An arginine on a helix of the bacterial UPF0102 protein MOMUL_16680 lies at the center of this site, touched by both chains of an antibody Fv. All structures and binding effects described here come from computation, and only experiments could confirm them.

Target: MTMARRRRGQRGEAAAAAYLERYGYRLLARNYRCPLGEIDIIAADGEEVVFVEVRTRSSGTFGTPQESVDVRKQLRLRRLANYYLSRHGLSNRPCRFDVVAVWLDRQERVTEIEVIKGAF

Starting antibody: VH: EVQLVESGGGLVQPGRSLRLSCTASGFTLSDYPMDWVRQAPGKGLEWVAEIWREISSYHTEYAESVKGRFTISRDDSKSIVYLQMNSLRTEDTALYYCTRNNRFSDGGQYFQGMDVWGKGTTVTVSS VL: DIQMTQSPSSVSASVGDRVTITCRASQSVGTRLNWYQQKPGKAPKLLIYKASSLHSGVPSRFSGSGSGTDFTLTISSLQPEDFASYFCQQLYGFTLTFGGGTKVEME

Structure prediction before any mutation:
């Protein structure tokens, strides 16, 4: 079960990256790590630099409660975003935080993707 | 010269396996998602499988008709894409194309299109 | 899967004719719809991406239109080299399904 959970999370992140690219995002980084934390995907959507959190769920379950990114995590992600933008000379670019929800069936096939632009 | 060359087709009995190869030249394979598309004799085009790039952890998708039987993979260091075909059926008989799924910029967005195709390799599944 | 219904299945036409081919998706694909040309014995060739954008080297007599579920490929004045089969493809969904094709043949 622990290996299965890790595998599903990795598949969810891979699917999110592929589908963001299909929907017009340009991928800049995956699994970015710095002293302030980590983020699943960094991308561009036109002129905006987008910091993406991926959530993986099981298909066919009852609807999950809407989950928001908690305030402490939002603050860490904003600091991470400033660090990334400063380090890459992008501080004058607008930025955004998206959440991508990916639903997988028992065979780890994607059954649904939802992109929540500007989640916070 | 940008080129894709498929190989590994042949005549096989139902239930057997084949592995197709697609060799790319004239461009950096690792920059592109890659697809297999097949065409049965006298029929239209059928999308079979897609493999994405390293940044997408080589995410794969399959047509429903081949899920669980076919596996797409790539070796970017050798500039080769593979299609492992197991449990072959007569309805898998087709000319198999390898194709590059390119990205086109338009208004700050990217759109995809299969802009490079090989000549195909024939797979015949018959008793 | 998103089903692509293409019509007509064939059309007989003469050089100089205006030819219109339609493609309908079972659900909206936005503008993520491409057109391909395939001549007998040859691999397909990309004509149009994003519903209406001509691929490099494609003559201006080809045009595409539509969004959502209904799409059209038009050849404004058919040339001898345009007798071929034409396919639409959606690139929005999880699978990248093709329409059934339209054969444009000499009358």
């Amino acid at each position: 079960m622990t290996m299965a959970r890790r595998r599903r999370g990795q598949r969810g992140e891979a699917a999110a990256a592929a589908y963001l690219e299909r929907y017009g995002y340009r991928l800049l980084a995956r699994n970015y790590r710095c002293p302030l934390g980590e983020i699943d995907i960094i991308a561009a959507d036109g002129e905006e630099v987008v910091f993406v959190e991926v959530r993986t769920r099981s298909s066919g379950t009852f609807g999950t409660p809407q989950e928001s990114v908690d305030v402490r995590k939002q603050l860490r992600l904003r600091r991470l975003a400033n660090y990334y933008l400063s380090r890459h000379g992008l501080s004058n670019r607008p930025c955004r935080f998206d959440v991508v929800a990916v639903w997988l069936d028992r065979q780890e096939r994607v059954t649904e993707i939802e992109v929540i632009k500007g989640a916070f | 010269e940008v080129q894709l060359v498929e190989s590994g087709g042949g005549l096989v009995q139902p239930g057997r396996s084949l592995r197709l190869s697609c060799t790319a030249s004239g461009f950096t394979l690792s920059d592109y998602p890659m697809d297999w598309v097949r065409q049965a004799p006298g029929k239209g085009l059928e999308w079979v499988a897609e493999i994405w790039r390293e940044i997408s952890s080589y995410h794969t998708e399959y047509a429903e008709s081949v899920k669980g039987r076919f596996t797409i993979s790539r070796d970017d260091s050798k500039s080769i894409v593979y299609l492992q075909m197991n449990s072959l059926r007569t309805e898998d008989t087709a000319l198999y194309y390898c194709t590059r799924n390119n990205r086109f910029s338009d208004g700050g967005q990217y759109f995809q299109g299969m802009d490079v195709w090989g000549k195909g390799t024939t797979v015949t599944v018959s008793s | 899967d998103i089903q692509m219904t293409q019509s007509p299945s064939s059309v007989s036409a003469s050089v100089g004719d205006r030819v219109t081919i339609t493609c309908r998706a079972s659900q909206s694909v936005g503008t993520r719809l491409n057109w391909y040309q395939q001549k007998p014995g040859k691999a397909p060739k990309l004509l149009i991406y994003k519903a209406s954008s001509l691929h490099s080297g494609v003559p201006s007599r080809f045009s595409g239109s539509g969004s959502g579920t209904d799409f059209t490929l038009t050849i404004s004045s058919l040339q001898p080299e345009d007798f071929a089969s034409y396919f639409c493809q959606q690139l929005y969904g999880f699978t990248l399904t093709f329409g059934g094709g339209t054969k444009v043949e000499m009358e």

That arginine is the target's Arg22. Antibody residues are marked heavy or light and numbered sequentially along each chain; unmarked residues belong to the target. The starting antibody serves as the current lead.

## Variant 1

Problem: Heavy Trp52 rests against Ala18, Glu21 and Arg22, while light Phe94 covers Tyr19 and Val110 through Ile113. What do heavy W52M and light F94W do?

Solution: Predicted affinity is far lower, with no reliable binding arrangement. Methionine may cover the helix poorly, or the larger light-chain ring may crowd its neighbors.

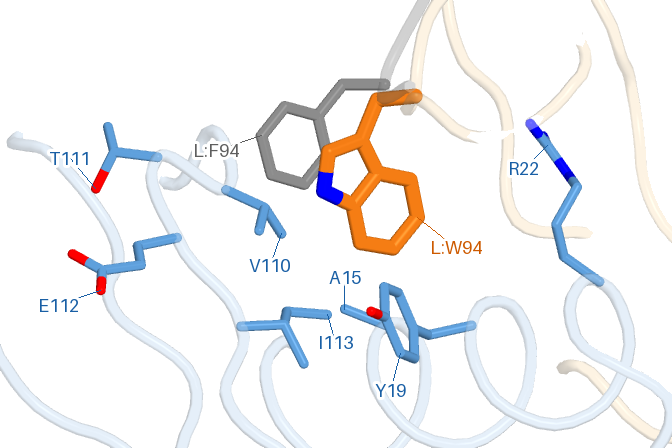
Light F94W, old side chain gray and new orange, near target Tyr19 and Ile113 in blue. In every panel, a dashed line is a polar contact in that particular model; the text counts only contacts that most of the models share.

## Variant 2

Problem: Heavy Ile55 touches Leu27, and both its backbone and heavy Ser57 hydrogen-bond to Arg30. How do heavy I55F and S57D fare?

Solution: Predicted affinity is essentially unchanged, so neither is kept. The phenylalanine adds contact with Ala29 and Arg30, and the aspartate meets Ala14 and salt-bridges Arg30, without evident benefit.

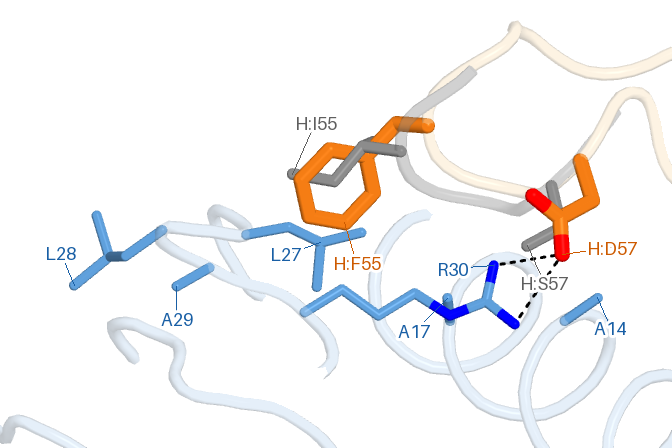
Heavy I55F and S57D beside target Ala14, Leu27 and Arg30.

## Variant 3

Problem: Heavy Gln109 hydrogen-bonds to Asp45, and the light Gly93 backbone to Arg22. What follows from heavy Q109L with light G93D?

Solution: The pair is computed to be strongly unfavorable, and the antibody's placement becomes uncertain. Leucine cannot supply glutamine's hydrogen bond, and aspartate may not fit where glycine does.

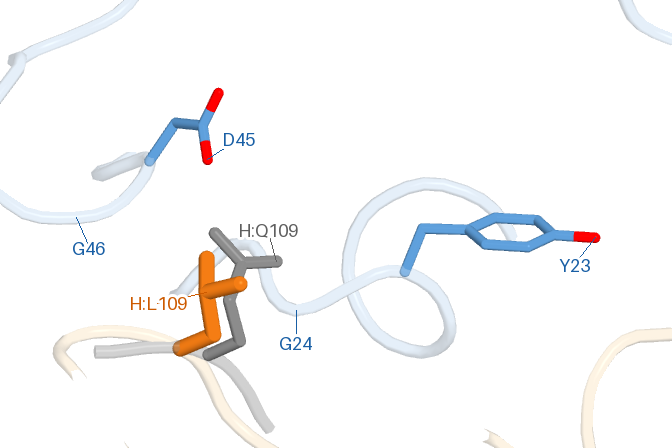
Heavy Q109L near target Gly24 and Asp45.

## Variant 4

Problem: Heavy Ile55 leans on Leu27, and light Leu91 grazes Arg22. What if both turn polar through heavy I55T and light L91N?

Solution: No dependable complex emerges, and predicted affinity is much lower. Threonine may suit the nonpolar Leu27 poorly, or asparagine may unsettle the light loop.

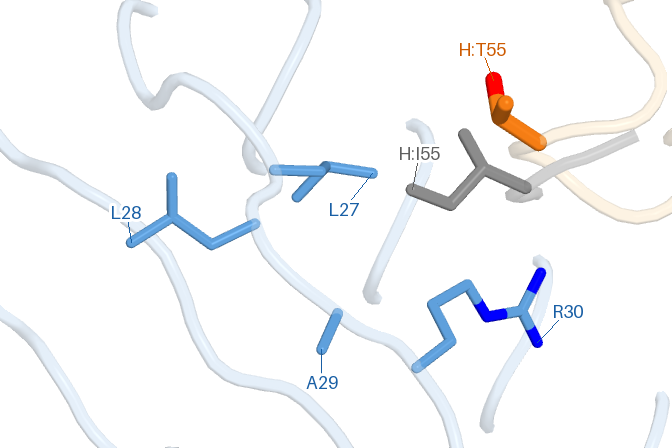
Heavy I55T beside target Leu27 and Arg30.

## Variant 5

Problem: Heavy Trp52 lies over Ala18, Glu21 and Arg22, and heavy Gln112 hydrogen-bonds to that arginine. What comes of heavy W52D and Q112G?

Solution: Predicted affinity falls sharply, leaving the binding geometry unresolved. Aspartate may repel Glu21, while glycine has no side chain to offer Arg22.

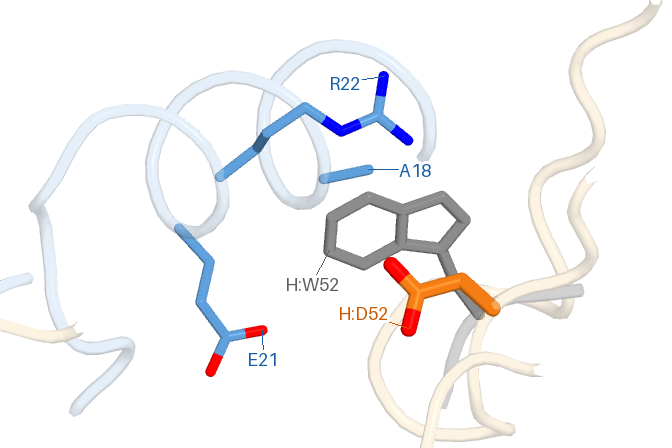
Heavy W52D facing target Ala18, Glu21 and Arg22.

## Variant 6

Problem: Heavy Arg53 forms a salt bridge with Glu21, and heavy Ile55 contacts Leu27. How do heavy R53Y and I55V compare?

Solution: Predicted affinity is lower, and the new contacts are uncertain. Losing the charge pair is a plausible cause, though valine's shorter reach could contribute.

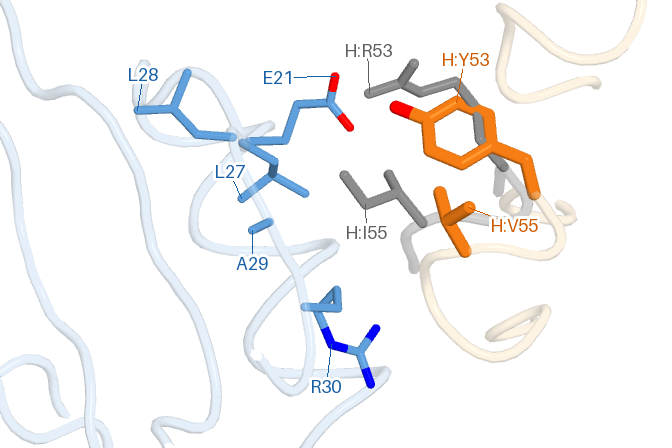
Heavy R53Y and I55V, overlaid on the earlier pose, near target Glu21 and Leu27.

## Variant 7

Problem: Heavy His59 sits on Ala14, Ala15 and Ala18, while heavy Gly108 skims Gly24 and Gly46. What happens with heavy H59N and G108N?

Solution: These mutations are computed to be very unfavorable, yielding no trustworthy structure. One asparagine may leave the alanines exposed, and the other may distort its loop.

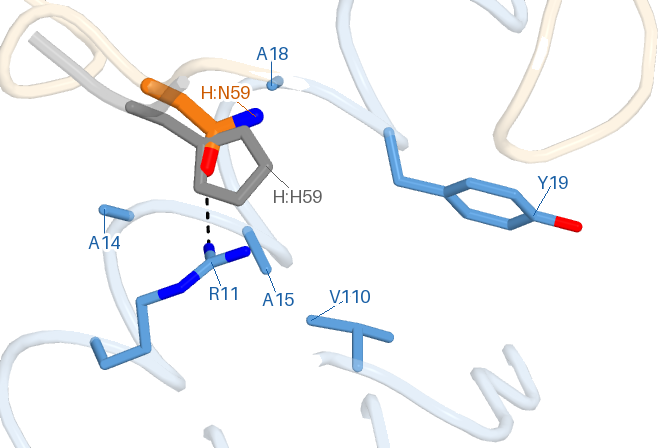
Heavy H59N near target Ala14, Ala15 and Ala18.

## Variant 8

Problem: Heavy Arg53 pairs with Glu21, and light Gly93 bonds to Arg22 through its backbone. Where do heavy R53N and light G93Y lead?

Solution: Predicted affinity is far lower, without a settled binding mode. A lost salt bridge or a bulky ring beside Arg22 could be responsible.

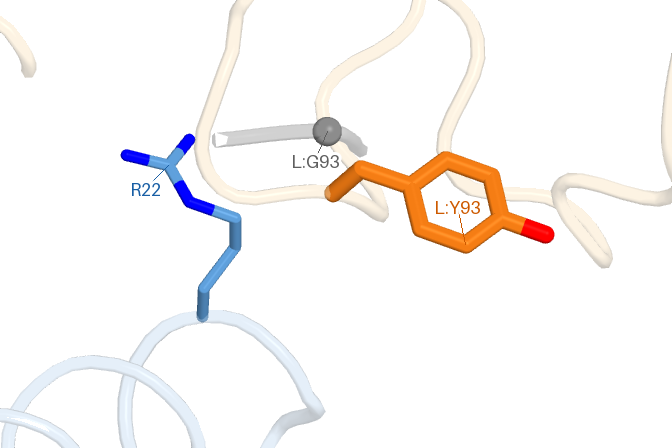
Light G93Y next to target Arg22.

## Variant 9

Problem: Heavy Ile55 meets Leu27, and light Leu91 only brushes Arg22. What do two amides, heavy I55N and light L91Q, bring?

Solution: The combination is computed to be highly unfavorable and cannot be placed reliably. As in variant 4, at least one position seems to prefer a nonpolar side chain.

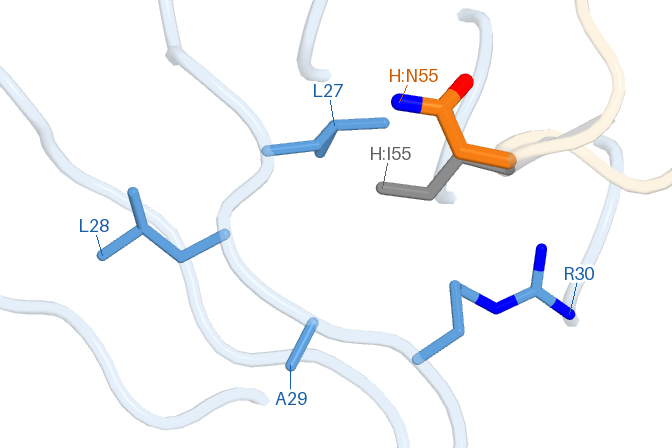
Heavy I55N, overlaid on the earlier pose, beside target Leu27 and Arg30.

## Variant 10

Problem: Heavy Ser56 nestles against Ala17 and Ala18, and light Phe94 against Tyr19 and Val110 through Ile113. What about heavy S56W with light F94M?

Solution: Predicted affinity drops steeply, and no convincing complex is found. Tryptophan may be too large so near the helix, while methionine gives up an aromatic face.

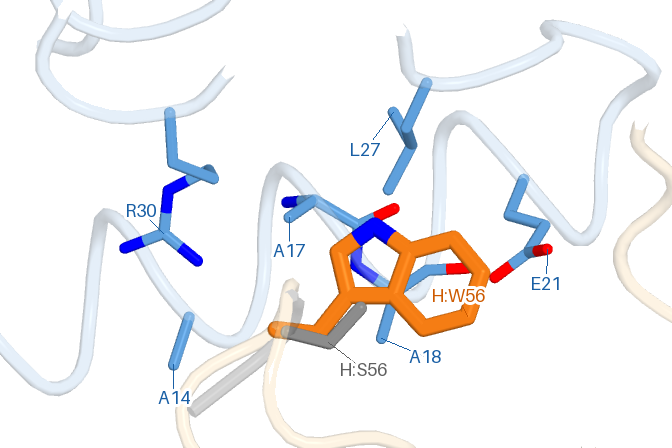
Heavy S56W, overlaid on the earlier pose, near target Ala17 and Ala18.

## Variant 11

Problem: Heavy Trp52 spans Ala18, Glu21 and Arg22, whereas heavy Phe111 makes no lasting target contact. What results from heavy W52F and F111Y?

Solution: Predicted affinity is higher, making this the current lead. Heavy Phe52 touches only Ala18, heavy Tyr111 stays off the target, and heavy Gln112 now also rests against Arg22. A compact ring may fit where methionine and aspartate do not, although no variant isolates that effect.

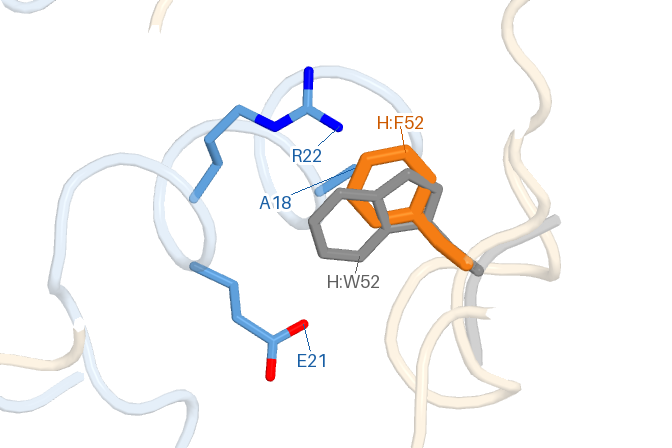
Heavy W52F facing target Ala18, Glu21 and Arg22.

## Variant 12

Problem: Heavy Arg103 lies against Glu21 and salt-bridges it, while heavy Ser105 has no steady target partner. How do heavy R103L and S105L fare?

Solution: The pair is computed to be favorable and joins the current lead. Heavy Leu103 still touches Glu21, and heavy Leu105 reaches Arg26. Heavy Gly108 gains backbone hydrogen bonds to Arg26 and Gly46, and heavy Gln109 meets Gly24. This closer loop fit probably outweighs losing the salt bridge, heavy Gln112's packing and a light Tyr92 backbone bond to Tyr23.

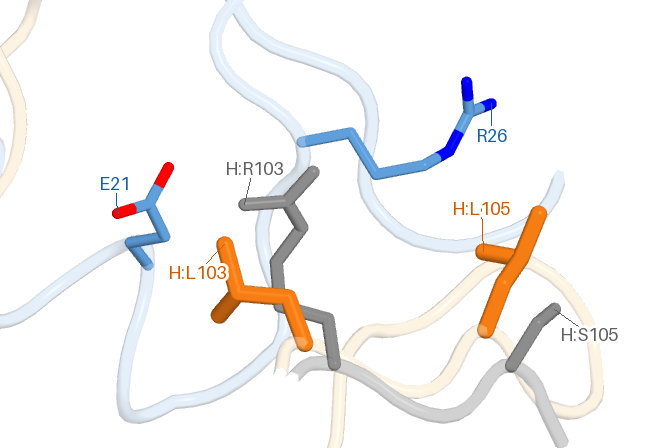
Heavy R103L and S105L beside target Glu21 and Arg26.

## Variant 13

Problem: Light Tyr92 rests on Tyr23, and heavy Tyr32 has no regular target contact. What do heavy Y32H and light Y92N change?

Solution: Predicted affinity rises, and both mutations carry forward. Light Asn92 keeps touching Tyr23 and now hydrogen-bonds to it, as does the light Gly93 backbone. Light Phe94 trades Val110 for Ala18, and heavy Glu61 leaves Tyr19. The new bonds may explain the gain, but heavy His32, still off the target, could act indirectly.

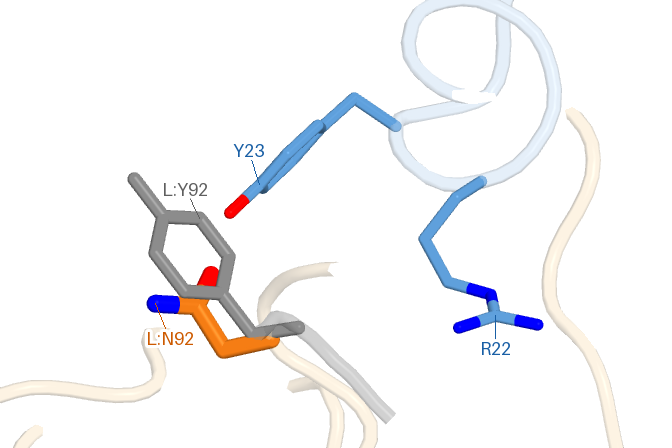
Light Y92N near target Arg22 and Tyr23.

## Variant 14

Problem: Heavy His59 covers Ala14, Ala15 and Ala18, and light Arg32 touches Tyr23 and hydrogen-bonds to its backbone. What follows from heavy H59L and light R32W?

Solution: Predicted affinity is much lower. The leucine retains only Ala15, and the tryptophan touches Tyr23 without the bond. Despite some gains elsewhere, light Gly93 loses Arg22, heavy Ser56 loses Ala17 and heavy Leu105 loses Arg26, suggesting a shifted interface.

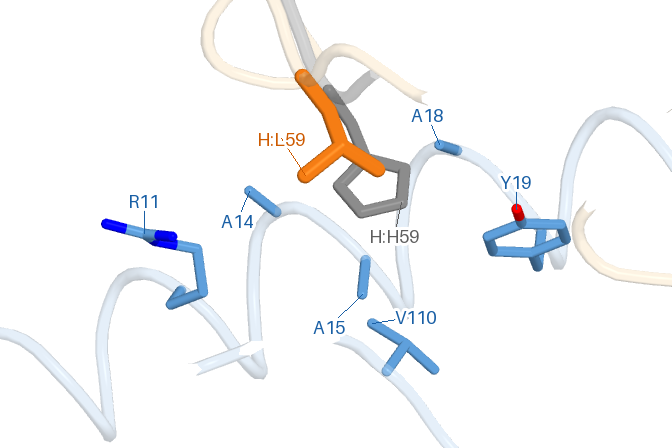
Heavy H59L near target Ala14, Ala15 and Ala18.

## Variant 15

Problem: Heavy Leu103 contacts Glu21, while light Thr95 has no stable hold on the target. What happens when the reversal heavy L103R accompanies light T95P?

Solution: This variant is computed to be strongly unfavorable. The Glu21 salt bridge returns, as does heavy Glu61's bond to Tyr19, but heavy Leu105, Gly108 and Gln109 lose Arg26, Gly46 and Gly24, respectively. Arginine may pull that loop away, or proline may strain the light loop.

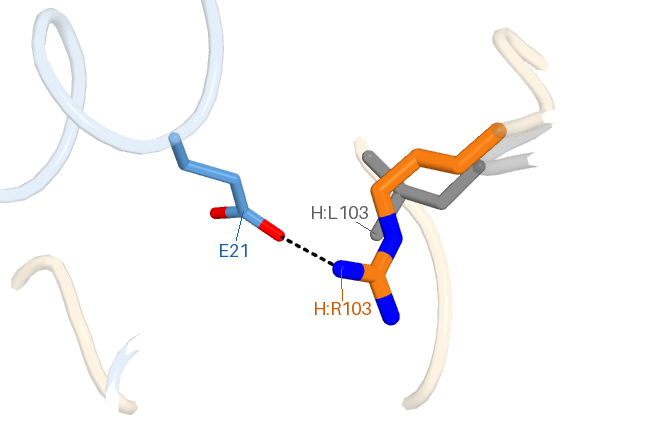
Heavy L103R beside target Glu21.

## What the target wants

The best design is variant 13, with far higher predicted affinity than the start and a confidently modelled interface. It carries heavy Y32H, W52F, R103L, S105L and F111Y, plus light Y92N.

Final antibody: VH: EVQLVESGGGLVQPGRSLRLSCTASGFTLSDHPMDWVRQAPGKGLEWVAEIFREISSYHTEYAESVKGRFTISRDDSKSIVYLQMNSLRTEDTALYYCTRNNLFLDGGQYYQGMDVWGKGTTVTVSS VL: DIQMTQSPSSVSASVGDRVTITCRASQSVGTRLNWYQQKPGKAPKLLIYKASSLHSGVPSRFSGSGSGTDFTLTISSLQPEDFASYFCQQLNGFTLTFGGGTKVEME

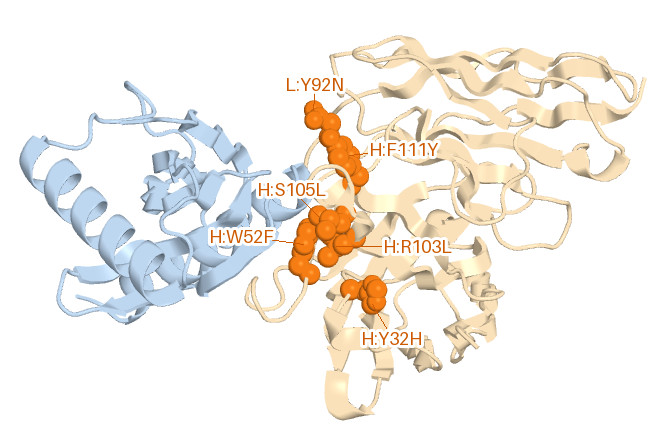
The final complex, target pale blue and antibody pale orange, with mutated side chains as orange spheres.

The predictions favor polar partners around the helix: heavy Glu50, heavy Gln112 and the light Gly93 backbone for Arg22, heavy Arg53 for Glu21, and light Arg32 and Asn92 for Tyr23. They favor rings at heavy 52, heavy 59 and light 94 over its alanine-rich face, a small residue at heavy 56 and a sizable nonpolar one at heavy 55. Leucines at heavy 103 and 105 appear to settle their loop, with heavy Gly108 and Gln109 bonding to Gly46 and Asp45.

Because mutations come in pairs, these preferences remain inferences. The predictions argue against removing those rings, adding bulk at heavy 56 or light 93, making heavy 55 and light 91 polar together, or seeking another salt bridge at the expense of loop fit.